# Mutating a nanobody against a DUF3168 domain-containing protein

The target, a DUF3168 domain-containing protein from Mycobacteriales: MIIDIEVFTISYLAPLGAVRAEMPNVPPTPFWLVTRISGSDDGITDWGTIQVDVFAATRDGARVAARAMHARMLALTAKTVVATDEGPARIDHRRTLLTPAYLDYQDENLRRYVARYELASRLTAHPI

The starting nanobody, numbered sequentially along the chain: EVQLVESGGGLVQAGGSLRLSCVASGITLGGDILAWYRQPPGNERDWVATIFIEITEYADSVKGRFTVSRDNAKNTLYLQMNSLEPEDTATYYCWDDNHKIWGQGTLVTVSS

Structure prediction before any mutation:
């Protein structure tokens, strides 16, 4: 069973700390917000753009947390299998669209870095 | 009571070395984002180094001379400072980004 690219990314990044699809009212720091911001599928392959917003109390903290996330994203290969609530999952394609970059945030108590990745996963796994 | 306590500061000759320690009590440092900052006399607090998991980063002015590390069993953050220069004279503070806590600081004076 092929799992949603957003769920895959949350599960893959989970060892870093608090990684979620939704921003809580009072987030822990560091916090990684994973958002699928676009995508399409052709009935065979699910293609999507994942944005990761990285929050910390200081700019230098957010940068290091973003670097840790980015290094982990770069370690993805087609052989990487991630346990998720919906079973084991893998990704067939990963490309960095935006390397982590600083972006102002409305809450003065938080500092934010943003990165974007294109991910693809086969919707149906077949032996061949 | 939650606190971070720095130690290991003092007077040292240029070219010398010091190791600073930051011991946490009331919290566990664990995998927190941990950092060293320094405040030179009459100046603002400047970033020195940060550690998170296995990622370390350093300000350009200290890269290659300073090493940040931690020992989770001792709940302690370290800063190894080598090849000290008079410009490194400052009060050094440890910072836990997760808990938003500063230490009280330890003074380092580097004489020529």
């Amino acid at each position: 069973m092929i799992i949603d690219i957003e769920v895959f990314t949350i599960s893959y990044l989970a060892p870093l700390g608090a990684v979620r699809a939704e921003m809580p009212n009072v987030p822990p720091t560091p916090f990684w917000l994973v958002t699928r911001i676009s995508g399409s599928d052709d009935g065979i392959t699910d293609w999507g753009t994942i944005q990761v917003d990285v929050f910390a109390a200081t700019r230098d903290g957010a940068r290091v947390a973003a670097r840790a996330m980015h290094a982990r994203m770069l370690a993805l290969t087609a052989k990487t299998v991630v346990a998720t609530d919906e079973g084991p999952a893998r990704i067939d394609h990963r490309r960095t669209l935006l390397t982590p970059a600083y972006l102002d945030y409305q809450d003065e108590n938080l500092r934010r870095y943003v990165a974007r990745y294109e991910l693809a996963s086969r919707l149906t796994a077949h032996p061949i | 009571e939650v606190q971070l306590v720095e130690s290991g500061g003092g007077l040292v000759q240029a070219g010398g070395s010091l190791r600073l320690s930051c011991v946490a009590s009331g919290i566990t440092l664990g995998g927190d984002i941990l950092a060293w900052y320094r405040q030179p006399p009459g100046n603002e607090r400047d970033w020195v180094a940060t550690i998170f998991i296995e990622i370390t980063e350093y300000a350009d002015s200290v890269k290659g001379r300073f090493t940040v590390s931690r020992d989770n069993a001792k709940n302690t953050l370290y800063l190894q400072m080598n090849s000290l220069e008079p410009e490194d004279t400052a009060t050094y503070y440890c910072w836990d980004d997760n808990h938003k806590i500063w230490g009280q600081g330890t003074l380092v004076t580097v004489s020529s």

All structures and outcomes described here were computed, and none was tested by experiment.

1. The first trial combined I33F and N98T, and the predicted effect was strongly negative. In the starting design, binder Ile33 in CDR1 lay against target Pro30 and Gly61, while Asn98 in CDR3 hydrogen-bonded to the backbone of target Thr29. The variant could not be placed reliably on the target. A phenyl ring may have been too bulky at position 33, but either mutation could have been responsible.

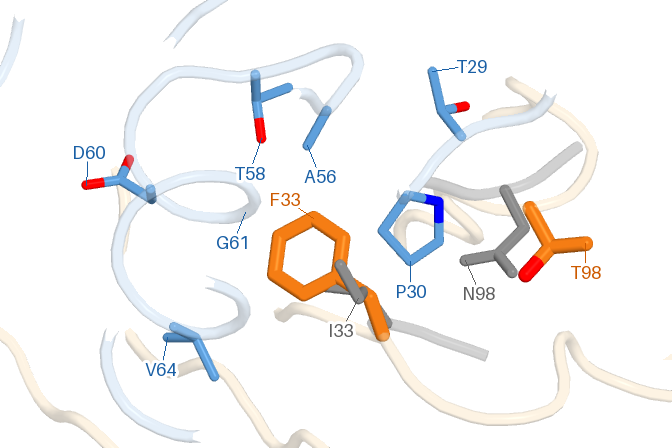
I33F and N98T overlaid on the earlier pose, with old side chains in gray, new ones in orange, and target residues including Thr29, Pro30 and Gly61 in blue. Each close-up shows one of several predicted models, with close polar atoms joined by dashes; the text goes by what most predictions agree on, which may be fewer bonds.

2. With F52A and D97G, the nanobody was expected to be a much weaker binder than the starting design, still the current lead. Binder Phe52 in CDR2 had covered target Trp32, Val64, Ala65 and Ala68. Binder Asp97 had hydrogen-bonded to the target backbone at Ala57 and Thr58, and to the Thr58 side chain. Trimming both residues removed the groups that made these contacts, which plausibly explains why no dependable complex emerged.

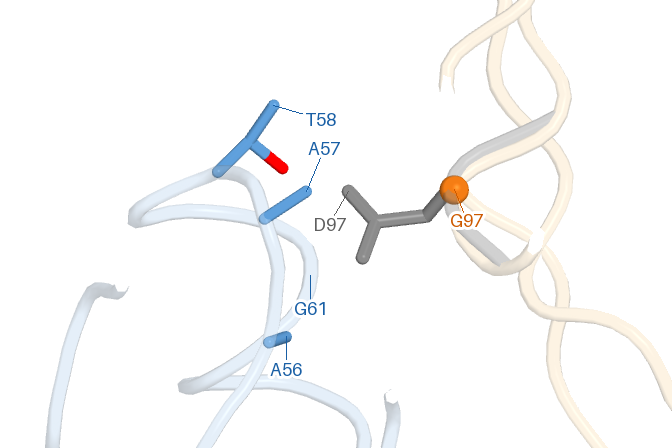
D97G superimposed on the earlier pose, beside target Ala56, Ala57 and Thr58.

3. F52M and D97Y also had a large negative predicted effect, leaving the binder's position uncertain. Methionine is hydrophobic but lacks the flat ring that had rested on the target helix around Val64. Tyrosine can form hydrogen bonds, but probably not within the space that a short carboxylate had occupied beside target Thr58.

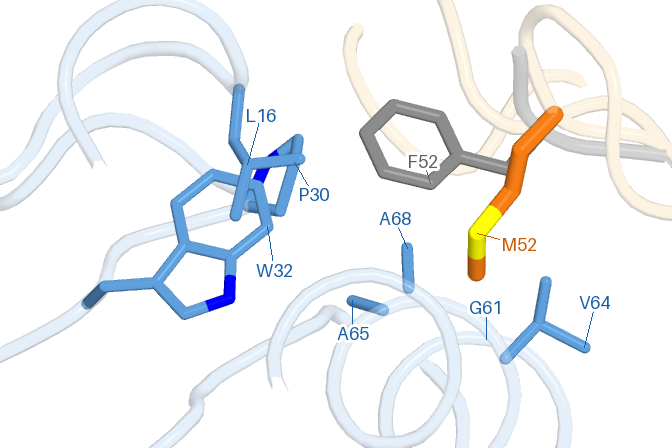
F52M laid over the earlier pose, among target Trp32, Val64, Ala65 and Ala68.

4. Pairing I55W with N98F gave what was expected to be a far weaker binder. Binder Ile55 had touched Val64, Arg67 and Ala68 on the target helix, where tryptophan would need more room. Phenylalanine at binder position 98 had no polar group to offer the backbone of target Thr29. Without a trustworthy model of the complex, neither explanation could be singled out.

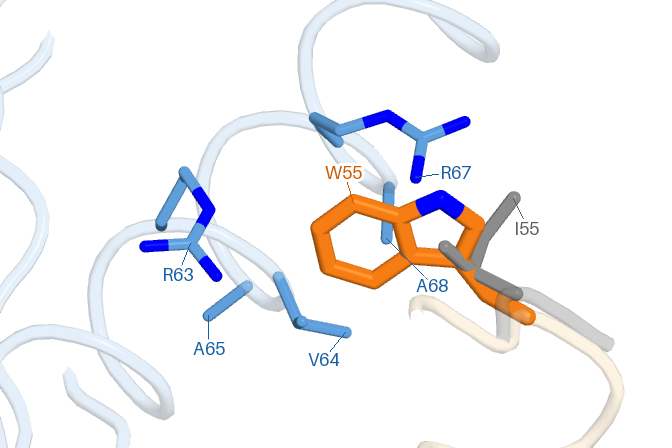
I55W on the earlier pose, near target Val64, Arg67 and Ala68.

5. For I33T with K100Y, the predicted effect was sharply negative, and no convincing arrangement was found. Threonine put a smaller, more polar group where binder Ile33 had met target Pro30 and Gly61. Tyrosine replaced the flexible binder Lys100, which had hydrogen-bonded to target Thr29 and leaned on Ala57. Either set of contacts may have suffered.

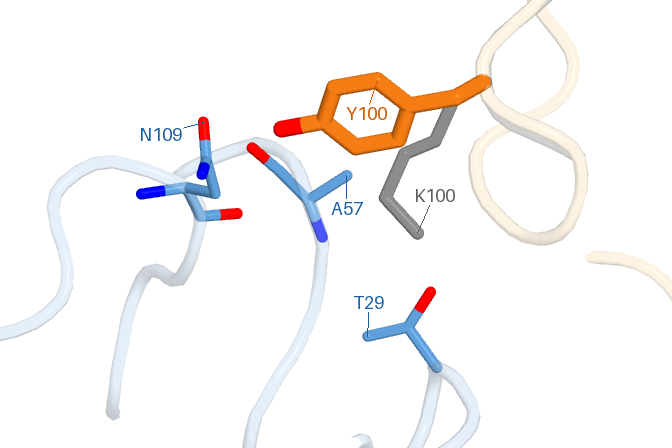
K100Y overlaid on the earlier pose, with target Thr29, Ala57 and Asn109.

6. The neighbouring mutations D97Q and N98H were expected to make a much weaker binder. The original CDR3 pair had hydrogen-bonded to the backbone of two target loops, at Ala57 and Thr58 and at Thr29. Both replacements were polar, yet the variant had no reliable placement, suggesting that length, shape or charge mattered here as well as polarity.

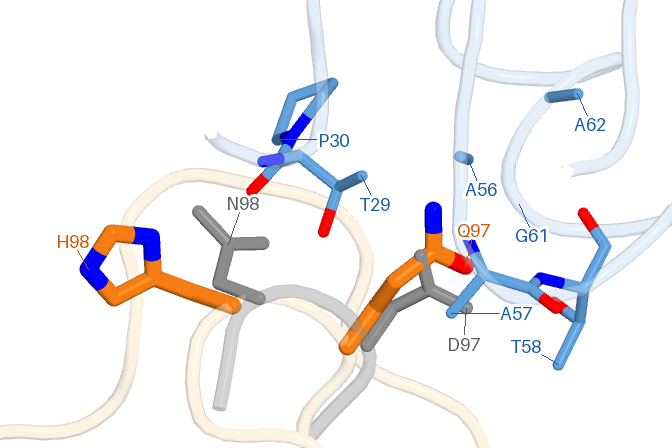
D97Q and N98H set on the earlier pose, facing target Thr29, Pro30, Ala57 and Thr58.

7. F52L and D97F came next, with a strongly negative predicted effect. Leucine offered less surface than binder Phe52 to the hydrophobic patch around target Val64. Phenylalanine at binder position 97 could not accept hydrogen bonds from target Ala57 and Thr58. Both costs were inferred from the old contacts, since the new complex was poorly defined.

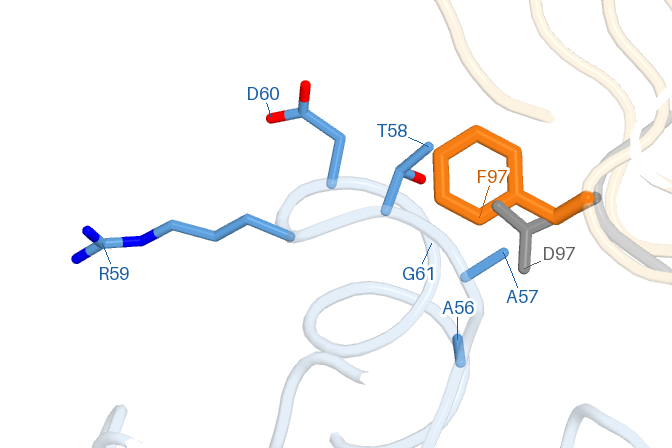
D97F superimposed on the earlier pose, along target Ala56 to Gly61.

8. The variant carrying I55Q and D97N was expected to be a far weaker binder, so the starting design remained the current lead. Asparagine is nearly the shape of aspartate, but it loses the charge and swaps an acceptor for a donor, perhaps a poor match for the backbone at target Ala57 and Thr58. However, glutamine also made binder position 55 polar where isoleucine had met target Val64 and Ala68. No reliable structure was available to separate these effects.

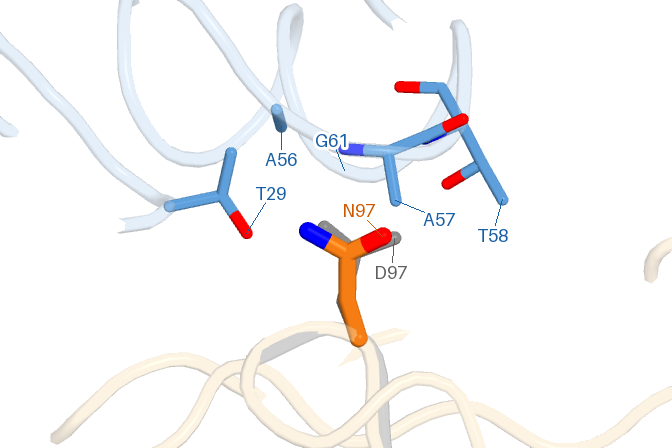
D97N on the earlier pose, beside target Thr29, Ala57 and Thr58.

9. G31N and E57D had a positive predicted effect, and both were carried forward in the current lead. Binder position 31 made no lasting contact before or after. Binder Asp57 kept the salt bridges that glutamate had formed with target Arg63 and Arg67, while giving up its packing against those residues and Val64. A shorter acid may hold the same charge pairs with less loss of flexibility, although an indirect contribution from G31N could not be excluded.

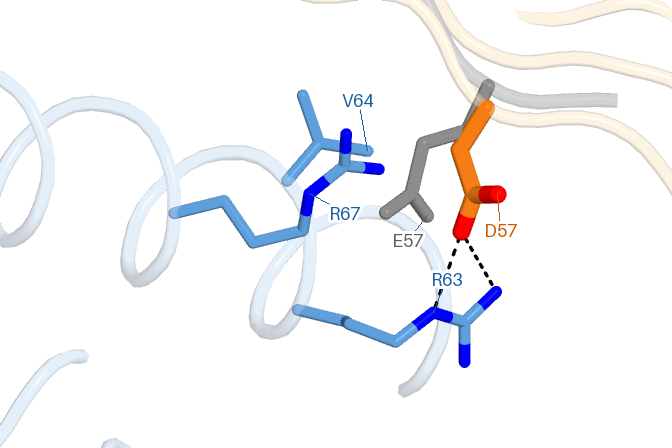
E57D with target Arg63, Val64 and Arg67.

10. Adding D32N and N98S was expected to give a stronger binder, which became the current lead. Binder position 32 had no consistent target contact in either form. Binder Asn98 had by now only grazed target Thr29 and Pro30, whereas serine hydrogen-bonded to the Thr29 backbone. Binder Phe52 also reached target Pro30, and binder Asp97 gained hydrogen bonds to target Thr29 while losing the one to the Thr58 side chain. The smaller serine may have let CDR3 settle closer to Thr29, though it was not tested alone.

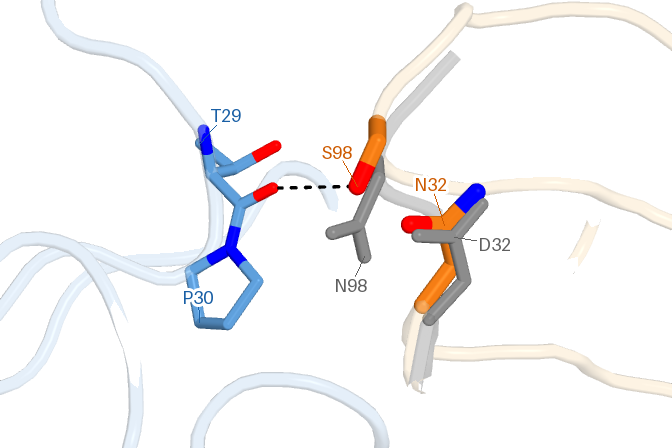
N98S and D32N, shown with target Thr29 and Pro30.

11. I55F was tried with the reversion S98N, and the predicted effect was strongly negative. Binder Phe55 kept target Val64 and Ala68, left Arg67, and reached Pro30, Trp32 and Ala65, with the nanobody sitting differently on the target. The new ring thus occupied the patch that binder Phe52 had covered, suggesting competition between the two. Binder Asn98 also lost the serine's bond to target Thr29. Neither mutation was kept.

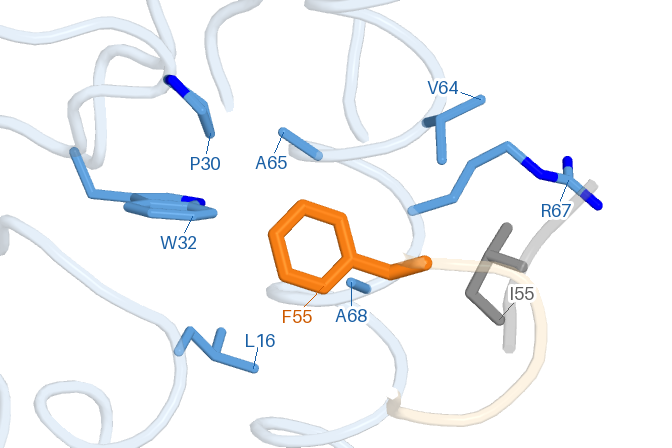
I55F among target Pro30, Trp32, Val64, Ala65 and Ala68.

12. I55V with K100A was expected to yield a weaker binder, and the current lead stood. Binder Val55 still touched target Val64 and Ala68 but no longer reached Arg67. Binder Ala100 lost the lysine's contacts with target Thr29 and Ala57. Although binder Asp97 regained its hydrogen bond to target Thr58, this apparently did not make up for the shortened side chains.

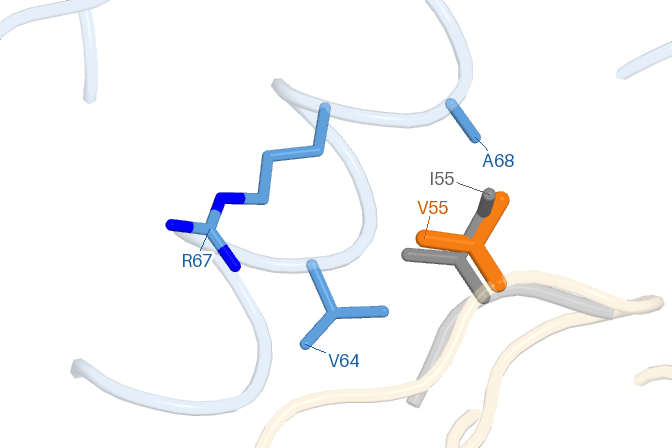
I55V next to target Val64, Arg67 and Ala68.

13. The predicted effect of I33F with K100R was large and negative, and the complex could not be modelled with confidence. Arginine preserved the charge of binder Lys100, which had lain by target Thr29 and Ala57, while phenylalanine again added bulk beside target Pro30 and Gly61. Together with trial 1, this cast suspicion on I33F, since a glycine-bearing helix surface may leave little room between the backbone and a rigid ring.

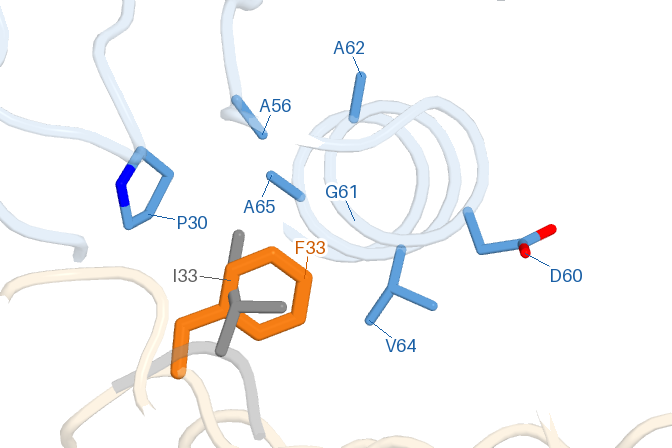
I33F with target Pro30, Asp60, Gly61 and Val64.

14. A much weaker binder was expected from F52I and D97W. In the current lead, binder Phe52 spanned target Pro30, Trp32 and the helix, and binder Asp97 linked target Thr29 to the stretch from Ala56 to Thr58. Branched isoleucine probably could not cover the same area, nor bulky tryptophan reproduce the hydrogen bonds. The variant found no well-defined position and was set aside.

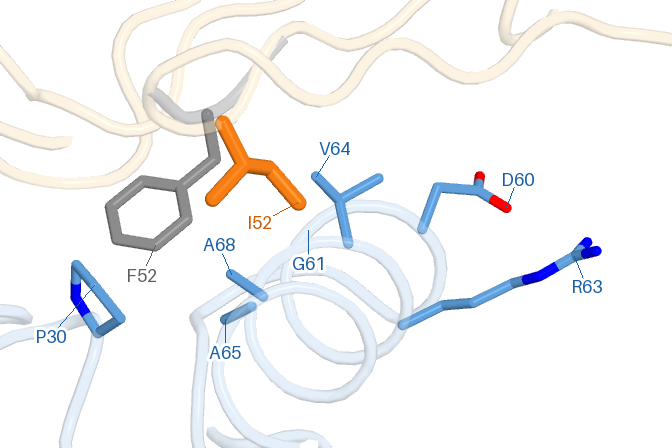
F52I laid over the earlier pose, near target Pro30, Val64, Ala65 and Ala68.

15. N32R and K100R had a positive predicted effect, and both entered the current lead. Binder position 32 still made no steady contact. Binder Arg100 stayed against target Ala57 and exchanged the lysine's hydrogen bond to Thr29 for packing and a backbone hydrogen bond at Asn109, while binder Ser98 lost its bond to target Thr29. Arginine's longer reach may explain the gain, although N32R could have contributed. The result also pointed to I33F as the likelier problem in trial 13.

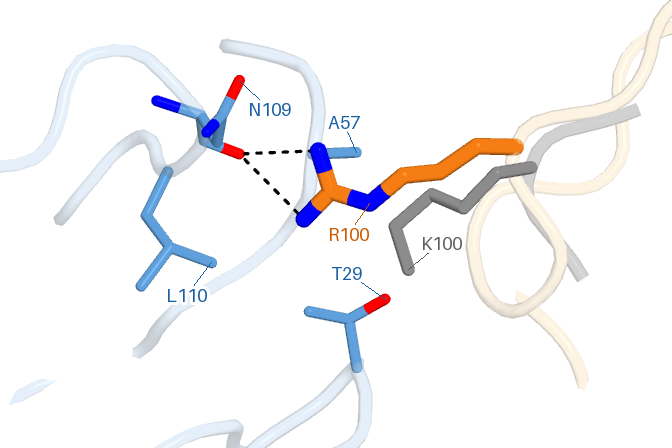
K100R among target Thr29, Ala57, Asn109 and Leu110.

16. With D97H and R100W, the predicted effect was strongly negative, and the current lead was retained. Rings replaced both the binder's carboxylate, held between target Thr29, Ala57 and Thr58, and the arginine that had reached target Asn109. No reliable complex resulted, plausibly because CDR3 could no longer make those hydrogen bonds.

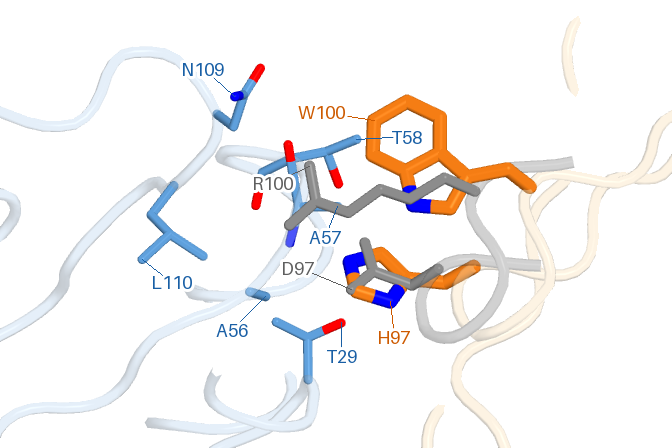
D97H and R100W with target Thr29, Ala57, Thr58 and Asn109.

The best design came from trial 15 and was expected to be a much stronger binder than the starting nanobody. It carried G31N, D32R, E57D, N98S and K100R, and its interface was predicted with confidence.

Final sequence: EVQLVESGGGLVQAGGSLRLSCVASGITLGNRILAWYRQPPGNERDWVATIFIEITDYADSVKGRFTVSRDNAKNTLYLQMNSLEPEDTATYYCWDDSHRIWGQGTLVTVSS

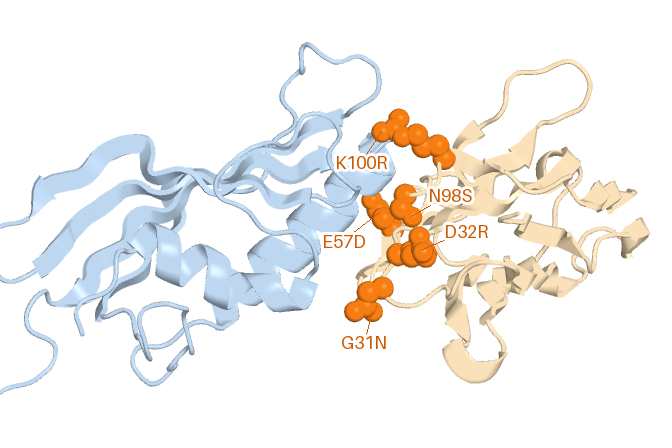
The whole final complex, with the target in pale blue, the binder in pale orange, and side chains that differ from the start as orange spheres.

Against this target, the predictions favored a hydrophobic centre of closely fitted side chains. Binder Phe52 covered target Pro30, Trp32, Val64, Ala65 and Ala68, flanked by binder Ile33 against target Pro30 and Gly61 and by binder Ile55 along the helix. Beside this centre they favored an acid at binder position 57, aspartate in the best design, to pair with target Arg63 and Arg67.

At the target's loops, they favored Asp97 on the binder for hydrogen bonds to Thr29, Ala57 and Thr58, a small polar serine at 98, and a long basic side chain at 100, where arginine reached target Asn109. Other modelled contacts were never varied: binder Tyr37, Trp47 and Thr50 hydrogen-bonded to target Asp60, the backbone of binder Thr56 bonded to target Arg67, and binder Trp95 rested on target Thr58. Binder positions 31 and 32 accepted changes without making steady contacts.

The predictions disfavored every variant that replaced binder Ile33, Phe52, Ile55 or Asp97, even conservatively, as well as those with aromatic residues at 98 or 100 or alanine at 100. Because the mutations came in pairs, these patterns are best read as changes to avoid first, with each mutation's own share still uncertain.